# Designing an antibody Fv against GroES

The target is the bacterial co-chaperonin GroES: MNLTPLRDRVILEPKVDEAKSKGGVILPETASKERPHEGTVLAIGTGRRNAKGDVIPMQVRKGDSVIFSEYAGTEIEIEGKKHIIVKEDDILAVL

The starting Fv, with heavy and light chains each numbered sequentially: VH: QVQLVESGGGVVQPGRSLRLSCAASGFTLSKYETHWVRQTTGKGLEWVAIIAYGNDRKYYADSVKGRLTISRDNSKNTLYLQMNSLRVEDTALYYCARDEIEGGYNTDAMDIWGQGTMVTVSS VL: DIQMTQSPSTLSASVGDRVTITCRASQSVYDDLAWYQQKPGKAPNLLIYKASTLQSGVPSRFSGSGSGTEFTLTISSLQPDDFATYYCQQYMYRFTFGQGTRVEIK

Here is the predicted structure of the unmutated complex.
Amino acid sequence: MNLTPLRDRVILEPKVDEAKSKGGVILPETASKERPHEGTVLAIGTGRRNAKGDVIPMQVRKGDSVIFSEYAGTEIEIEGKKHIIVKEDDILAVL
Amino acid sequence: QVQLVESGGGVVQPGRSLRLSCAASGFTLSKYETHWVRQTTGKGLEWVAIIAYGNDRKYYADSVKGRLTISRDNSKNTLYLQMNSLRVEDTALYYCARDEIEGGYNTDAMDIWGQGTMVTVSS
Amino acid sequence: DIQMTQSPSTLSASVGDRVTITCRASQSVYDDLAWYQQKPGKAPNLLIYKASTLQSGVPSRFSGSGSGTEFTLTISSLQPDDFATYYCQQYMYRFTFGQGTRVEIK
């Protein structure tokens, strides 16, 4: 994959057929509009900087299964497949 | 110059414990992702555990969860594998390995390996 | 979990031969694939990462290709030092090694 997320961005591979997580956990705090989506973290940015210029470490790692807000992020196509770029804050939980 | 050296292997009975060490020289261990990988003639290479760069999050293969624990002592520049409730199927040559940093990710392939330390679990 | 299957399991070849080893993933691992060489009594040695990028110090007779689910390691002209076991490894979804391919002298 030739995309490098900037700052706190994360590239996700969405899970197909995820009306409900197969064998996973559905969080009761789902956003009021829709159910959360599951995805796999494929790439992460180096992290945001705080006011002092220090890099804040990312809380997710490549290969993590995560739950994220349905309307979060920007859809992109990589290698003919749908992907989503989100901010770290749009990731609700690591499974 | 850059080197990883494992130690602490031996012969133990099932149900016992063992602690492996991996001493790093020529680089700072906490600036890389580091792994334990084991090898047998029957299963070949099998990844065991990683301690991630940045947040020090620890991940394990399903076969070892709850029994093996990866840790790092930064003052000694040493990676550890605490092995509890050992089983015969844990018999293997255990390597530690370092991930190469690429573009802000510490998730590249393992570019530096130790020589391995042998763990034999038998009655 | 991702299964990594190498083919062939054993390969007999002569010095100077072109050798091709394949690695198949049970699902796409994009280009997050490495190849390692291991000689008896030694640790694995990284040859190729990111499917096709040659590690520093590795001879140019080694090359890698592929993406997604199918990958190939090629040795363009086999040398005596190349008789070893070769492993592929995916690193997109944690870490999985192939079962290995032993390259033997014919």
């Amino acid at each position: 994959m030739n995309l490098t997320p900037l700052r706190d961005r994360v590239i996700l591979e969405p899970k197909v057929d995820e009306a409900k997580s197969k064998g996973g956990v559905i969080l009761p705090e789902t956003a009021s509009k829709e159910r959360p989506h599951e995805g796999t973290v494929l790439a992460i940015g180096t992290g945001r900087r705080n006011a002092k210029g220090d890099v804040i470490p990312m809380q997710v790692r490549k290969g993590d299964s995560v739950i994220f807000s349905e309307y979060a992020g920007t859809e992109i196509e990589i290698e003919g497949k749908k992907h989503i770029i989100v901010k770290e804050d749009d990731i609700l939980a690591v499974l | 110059q850059v080197q990883l050296v494992e130690s602490g292997g031996g012969v133990v009975q099932p149900g016992r414990s063992l602690r492996l060490s991996c001493a790093a020289s020529g680089f700072t261990l906490s600036k890389y992702e580091t792994h334990w990988v084991r090898q047998t003639t029957g299963k070949g290479l099998e990844w065991v555990a990683i301690i991630a760069y940045g947040n020090d999050r620890k991940y394990y293969a399903d076969s070892v969860k709850g029994r093996l624990t990866i840790s790092r002592d930064n003052s000694k520049n040493t990676l550890y594998l605490q092995m509890n409730s050992l089983r015969v199927e844990d018999t293997a040559l255990y390597y530690c390995a370092r991930d190469e940093i690429e573009g802000g990710y510490n998730t590249d392939a393992m570019d530096i390996w130790g020589q391995g330390t042998m763990v034999t679990v038998s009655s | 979990d991702i299964q990594m299957t190498q083919s062939p399991s054993t390969l007999s070849a002569s010095v100077g031969d072109r050798v091709t080893i394949t690695c198949r993933a049970s699902q796409s691992v994009y280009d997050d694939l490495a190849w390692y060489q291991q000689k008896p009594g030694k640790a694995p040695n990284l040859l190729i990462y990111k499917a096709s990028t040659l590690q520093s110090g590795v001879p140019s007779r080694f090359s890698g290709s592929g993406s997604g689910t199918e990958f190939t390691l090629t040795i363009s002209s086999l040398q005596p030092d190349d008789f070893a076991t070769y492993y592929c490894q995916q690193y997109m979804y944690r870490f999985t090694f192939g079962q290995g391919t032993r390259v033997e002298i014919k």

All structures and outcomes here are computed predictions, with no experiment behind them.

## Trial 1: light Y93I

The sequence containing light Y93I is predicted to bind the target far more loosely. In CDR-L3, Y93 hydrogen bonds to target E13 and rests against T40 and L42. With isoleucine, the model finds no reliable placement for the binder. Isoleucine is hydrophobic but lacks both the ring and the hydroxyl, so this spot probably needs tyrosine's shape, its hydrogen bond or both.

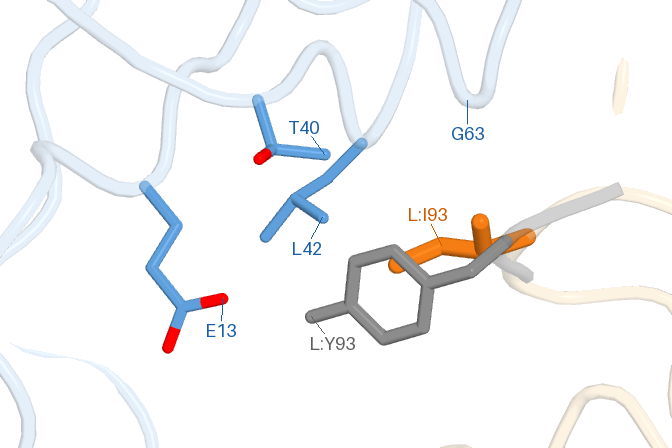
Light Y93I, with the old side chain in gray, the new one in orange and target E13, T40, L42 and G63 in blue. Each close-up shows one of several predicted models, with close polar atoms joined by dashes; a bond that most other predictions lack is treated as absent in the text.

## Trial 2: light Y30T

Under light Y30T, predicted affinity moves downward. Y30, in CDR-L1, hydrogen bonds to target E13 and H83 while lying against L42, E79 and H83. The threonine variant has no dependable binding mode. It keeps a hydroxyl, but likely on too short a side chain to reach the same partners.

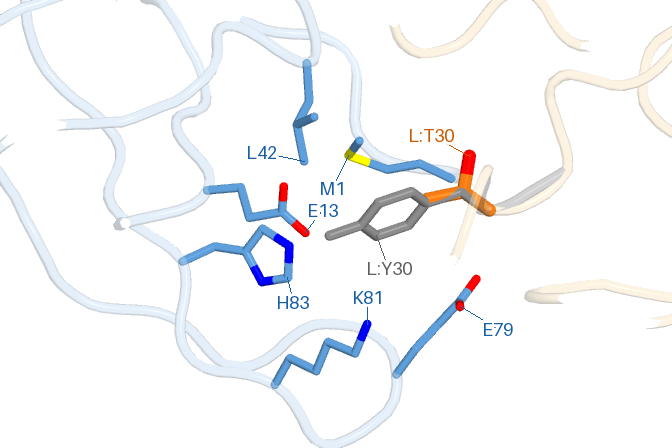
Light Y30T laid onto the earlier design's pose, near target E13, L42, E79 and H83.

## Trial 3: heavy Y59S

Honestly, the heavy Y59S mutant looks like a wash in the predictions. Y59, in CDR-H2, leans on target R61 and D64 and hydrogen bonds to D64, whereas serine makes no lasting contact. The binder shifts, light Y30 loses its bond to target E13, and light R94 lets go of the G63 backbone and D64. These losses do not explain the level result. The working design keeps Y59.

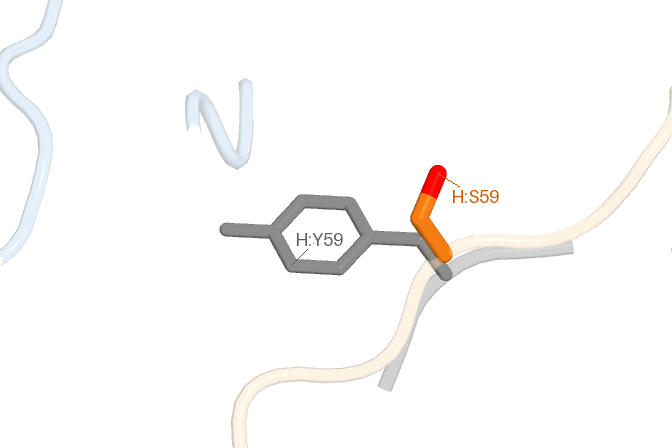
Heavy Y59S with the old binder laid onto the new pose, and no target residue close enough to draw.

## Trial 4: heavy R57W

With heavy R57W, modelled binding is much looser. R57, in CDR-H2, only grazes target Q59 and V94, yet the tryptophan variant cannot be placed with confidence. Such light contact does not account for the drop, though losing a flexible, positive side chain near target D64 may contribute.

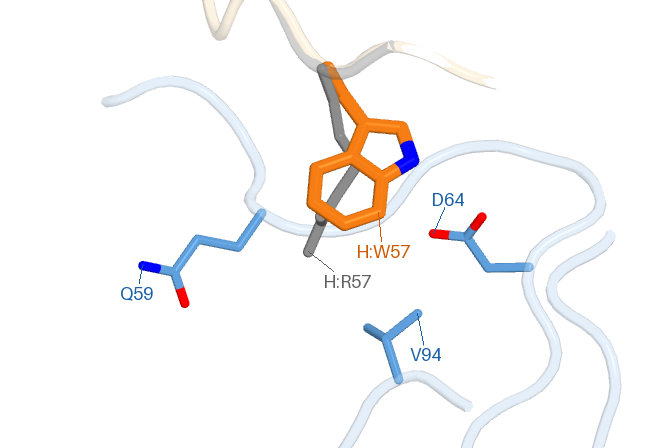
Heavy R57W laid onto the earlier design's pose, with target Q59, D64 and V94.

## Trial 5: light Y30R

Light Y30R sends predicted affinity sharply downward. The tyrosine's contacts with target E13, L42, E79 and H83 give way to an uncertain binding mode. Arginine has the length that threonine lacks and a charge that could suit the glutamates, so reach and charge apparently cannot replace the aromatic side chain.

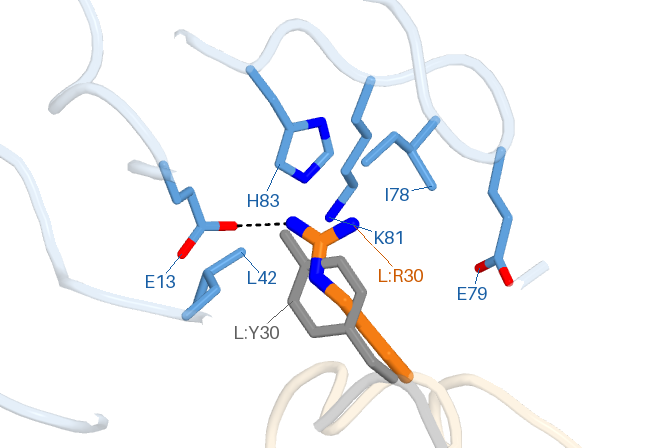
Light Y30R among target E13, L42, I78, E79, K81 and H83.

## Trial 6: light S28A

The light S28A mutant looks like a large step backward in the model. S28, in CDR-L1, just brushes target E79 and K81, and with alanine no trustworthy complex emerges. The contacts offer little explanation. The lost hydroxyl may help engage E79 or steady the loop that carries light Y30.

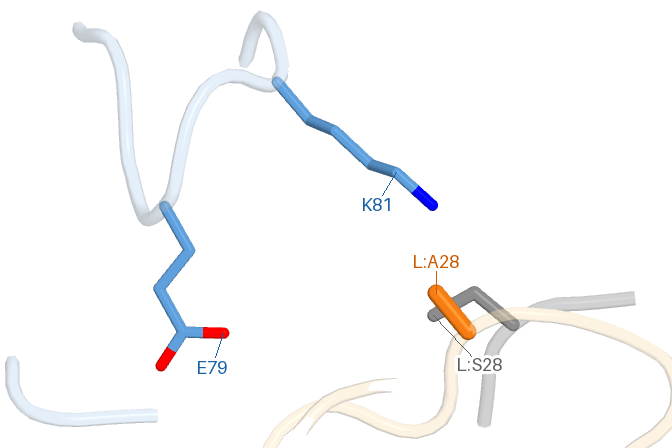
Light S28A beside target E79 and K81.

## Trial 7: heavy T107L

The sequence containing heavy T107L is expected to bind about as tightly as the working design. At this CDR-H3 position, threonine and leucine alike only skim target K62. The extra hydrophobic bulk seems to find nothing to cover, and the change is not kept.

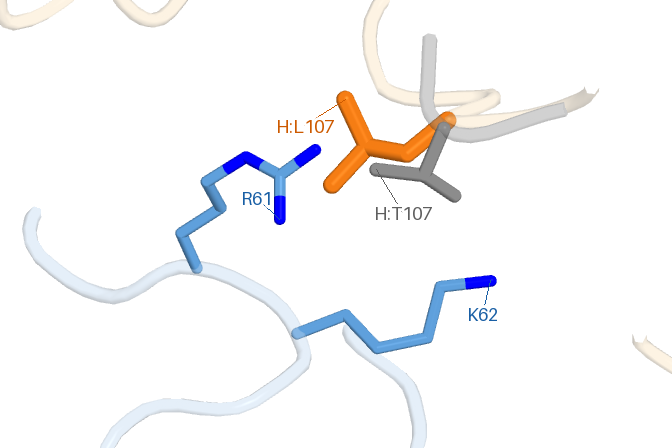
Heavy T107L near target R61 and K62.

## Trial 8: heavy T107W

Under heavy T107W, computed affinity hardly moves. Where threonine skims target K62, tryptophan settles against K62 and G63 and hydrogen bonds to K62 through its own backbone. Light D32 and M92 also pick up target M1. However, light Y93 leaves target T40, and light R94 loses its hydrogen bond to the G63 backbone and its salt bridge to D64. Gains and losses plausibly cancel, and T107 stays.

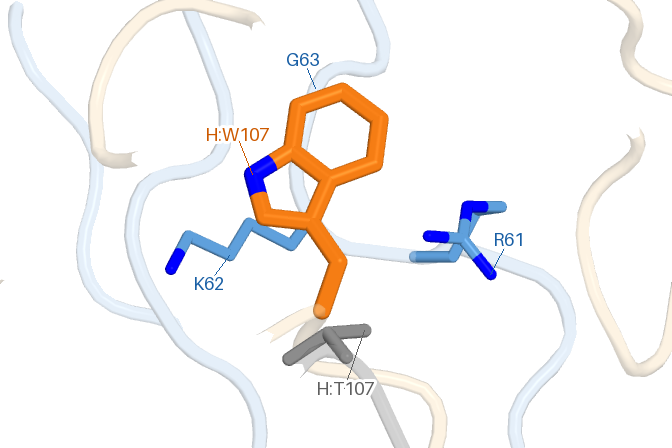
Heavy T107W with target R61, K62 and G63.

## Trial 9: heavy R57L

On prediction, the heavy R57L mutant is a step backward. The binder docks differently, with leucine against target T4 in place of arginine's faint contact with Q59 and V94. Leucine and tryptophan both remove the charge and both lose ground, which suggests that arginine's polar end helps orient the binder.

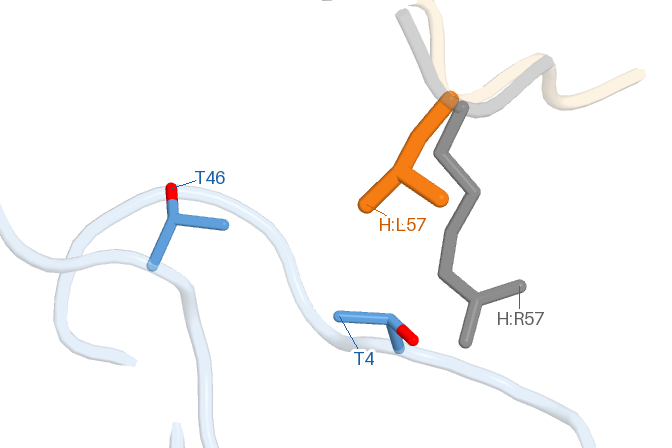
Heavy R57L with the old binder laid onto the new pose, showing target T4 and T46.

## Trial 10: heavy G54V

The sequence containing heavy G54V is predicted to bind the target more tightly. G54, in CDR-H2, scarcely reaches target P57, while valine nestles against the loop formed by M58, Q59, V60 and R61. A compact hydrophobic side chain probably fills space that glycine leaves empty. V54 joins the working design.

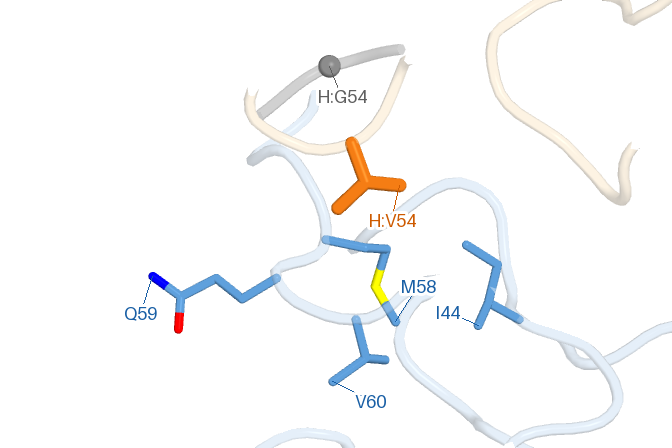
Heavy G54V with the old binder laid onto the new pose, showing target I44, M58, Q59 and V60.

## Trial 11: light T53S

Light T53S leaves predicted affinity essentially where it is. Neither residue at this CDR-L2 position stays in contact with the target, so removing a methyl group has little to affect. The working design retains T53.

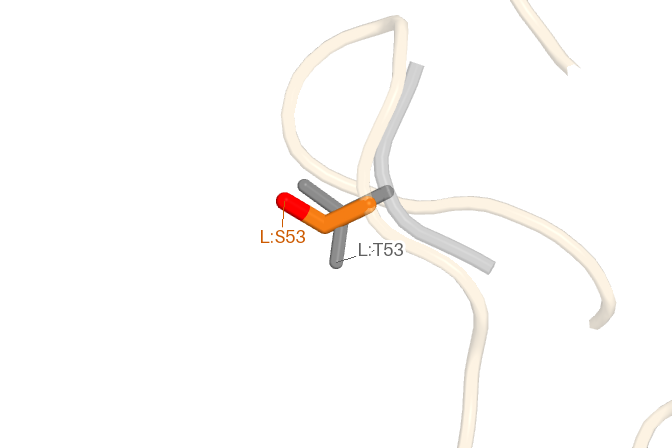
Light T53S, with no target residue near enough to draw.

## Trial 12: heavy Y105P

The heavy Y105P mutant looks like an improvement in the model. In the working design, this CDR-H3 tyrosine touches target T46, whereas proline sits against both I44 and T46. Elsewhere, light Y30 gains contact with target M1, light D32 hydrogen bonds to the M1 backbone, and light R94 closes onto G63. The small, rigid ring may brace the loop and let the Fv sit closer. P105 is carried forward.

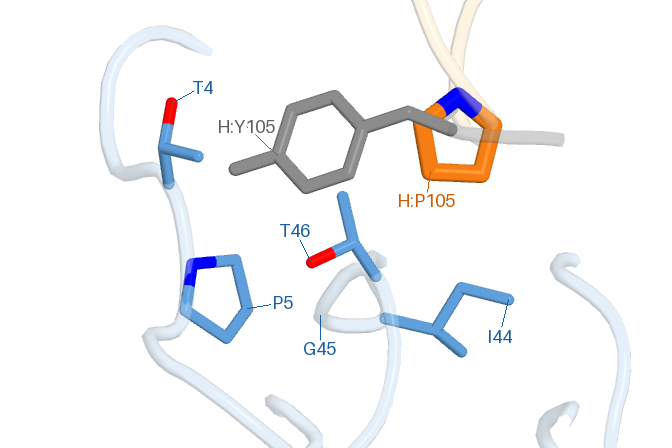
Heavy Y105P near target P5, I44, G45 and T46.

## Trial 13: light Y91D

With light Y91D, modelled binding is tighter. Y91, in CDR-L3, holds target K62 only through a backbone hydrogen bond. Aspartate keeps that bond and adds a salt bridge to the lysine. Light K50 now lies close to the like charge of target K62 and loses its bond to the M1 backbone, but the new charge pairing appears to outweigh this. D91 enters the working design.

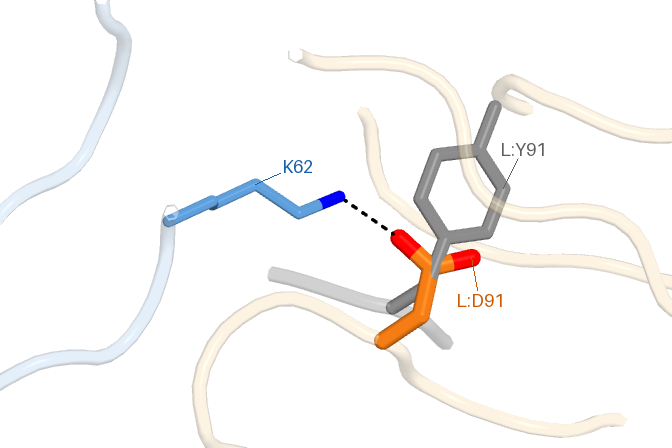
Light Y91D beside target K62.

## Trial 14: light Y30N

Under light Y30N, expected affinity falls steeply. Y30 by now contacts target M1, L42, I78, E79 and H83 and hydrogen bonds to E13 and H83. Asparagine holds none of them, presumably being too small to span the patch.

The disruption spreads: heavy P105 leaves target T46, heavy D108 loses its salt bridge to K62, and light S28 loses a hydrogen bond to E79. Light R94 comes near the like charge of target R61. A new hydrogen bond from light D31 to target N2 does not compensate.

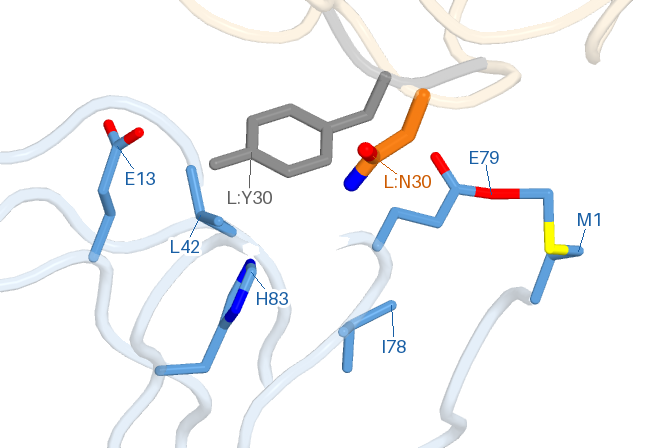
Light Y30N with target M1, E13, L42, I78, E79 and H83.

## Trial 15: light F95G

Honestly, the light F95G mutant looks like a major step backward in the predictions. F95, in CDR-L3, makes only marginal contact with target R61, and glycine makes none that persists. That difference is too small to explain the result. The ring may instead support CDR-L3 or the junction of the heavy and light chains, which glycine would loosen.

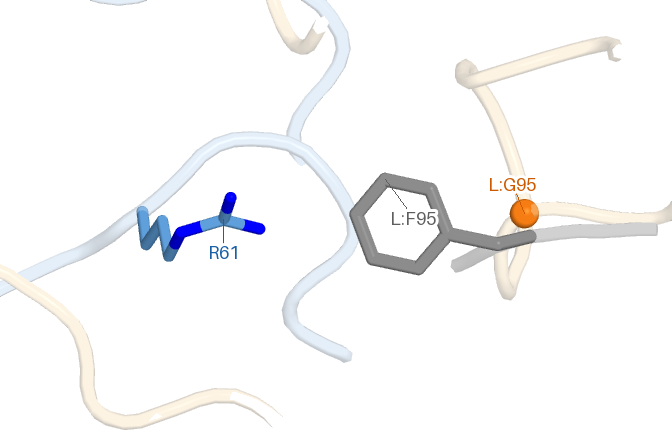
Light F95G near target R61.

## Trial 16: light D31S

The sequence containing light D31S binds with about the same predicted tightness. D31, in CDR-L1, touches target M1 and hydrogen bonds to its backbone. Serine keeps the bond and trades the packing for a hydrogen bond to N2, so a negative charge seems unnecessary here. D31 remains.

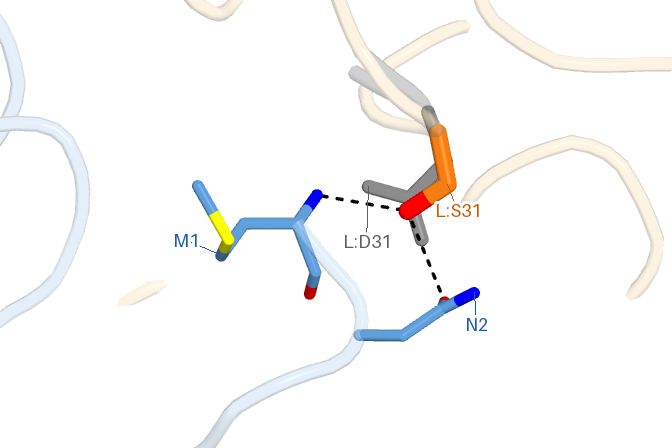
Light D31S with target M1 and N2.

## Trial 17: light Y30S

Under light Y30S, computed affinity drops heavily. The binder adopts another orientation, in which serine hydrogen bonds to target K87 and the tyrosine's contacts around E13, L42 and H83 are gone. Together with threonine, arginine and asparagine, this suggests that polar groups alone cannot hold the site without the ring.

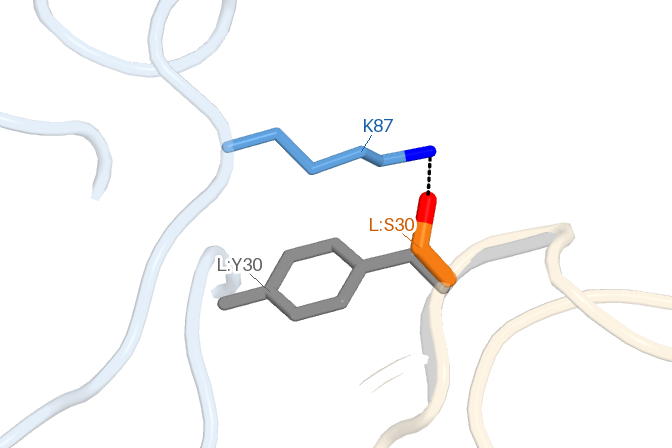
Light Y30S with the old binder laid onto the new pose, showing target K87.

## The resulting design

The best design carries heavy G54V, heavy Y105P and light Y91D: VH: QVQLVESGGGVVQPGRSLRLSCAASGFTLSKYETHWVRQTTGKGLEWVAIIAYVNDRKYYADSVKGRLTISRDNSKNTLYLQMNSLRVEDTALYYCARDEIEGGPNTDAMDIWGQGTMVTVSS VL: DIQMTQSPSTLSASVGDRVTITCRASQSVYDDLAWYQQKPGKAPNLLIYKASTLQSGVPSRFSGSGSGTEFTLTISSLQPDDFATYYCQQDMYRFTFGQGTRVEIK

It is predicted to bind far better than the starting Fv, with a confidently modelled interface.

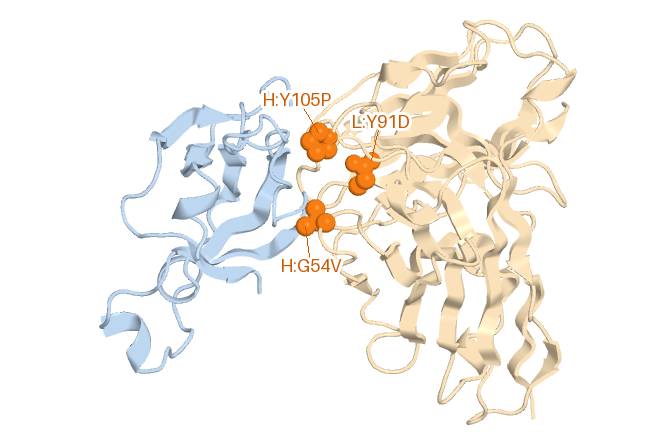
The whole final complex, with the target pale blue, the binder pale orange and side chains that differ from the start as orange spheres.

## What GroES wants from a binder

The predictions favor tyrosines at light 30 and 93, which combine packing on the target's strands around T40, L42 and H83 with hydrogen bonds to E13. They also favor compact nonpolar residues on neighboring surfaces: valine at heavy 54 against target M58 and Q59, and proline at heavy 105 against I44 and T46.

Around target R61 and K62, the model favors acidic side chains. In the final complex, heavy E33, D99 and D108 pair with R61, while light D32, light D91 and heavy D108 pair with K62. Of these, only D91 is tested directly. Target D64 takes the opposite charge, from heavy R57 and light R94.

The predictions argue against replacing light Y30 or Y93 with nonaromatic residues, making heavy R57 hydrophobic, or trimming light S28 or F95. Those last three positions look peripheral before their trials, yet prove sensitive. In the final model, heavy R57 also hydrogen bonds to the target Q59 backbone, and light S28 to E79. Heavy 59 and 107 and light 31 and 53 tolerate the changes tried, with no predicted gain.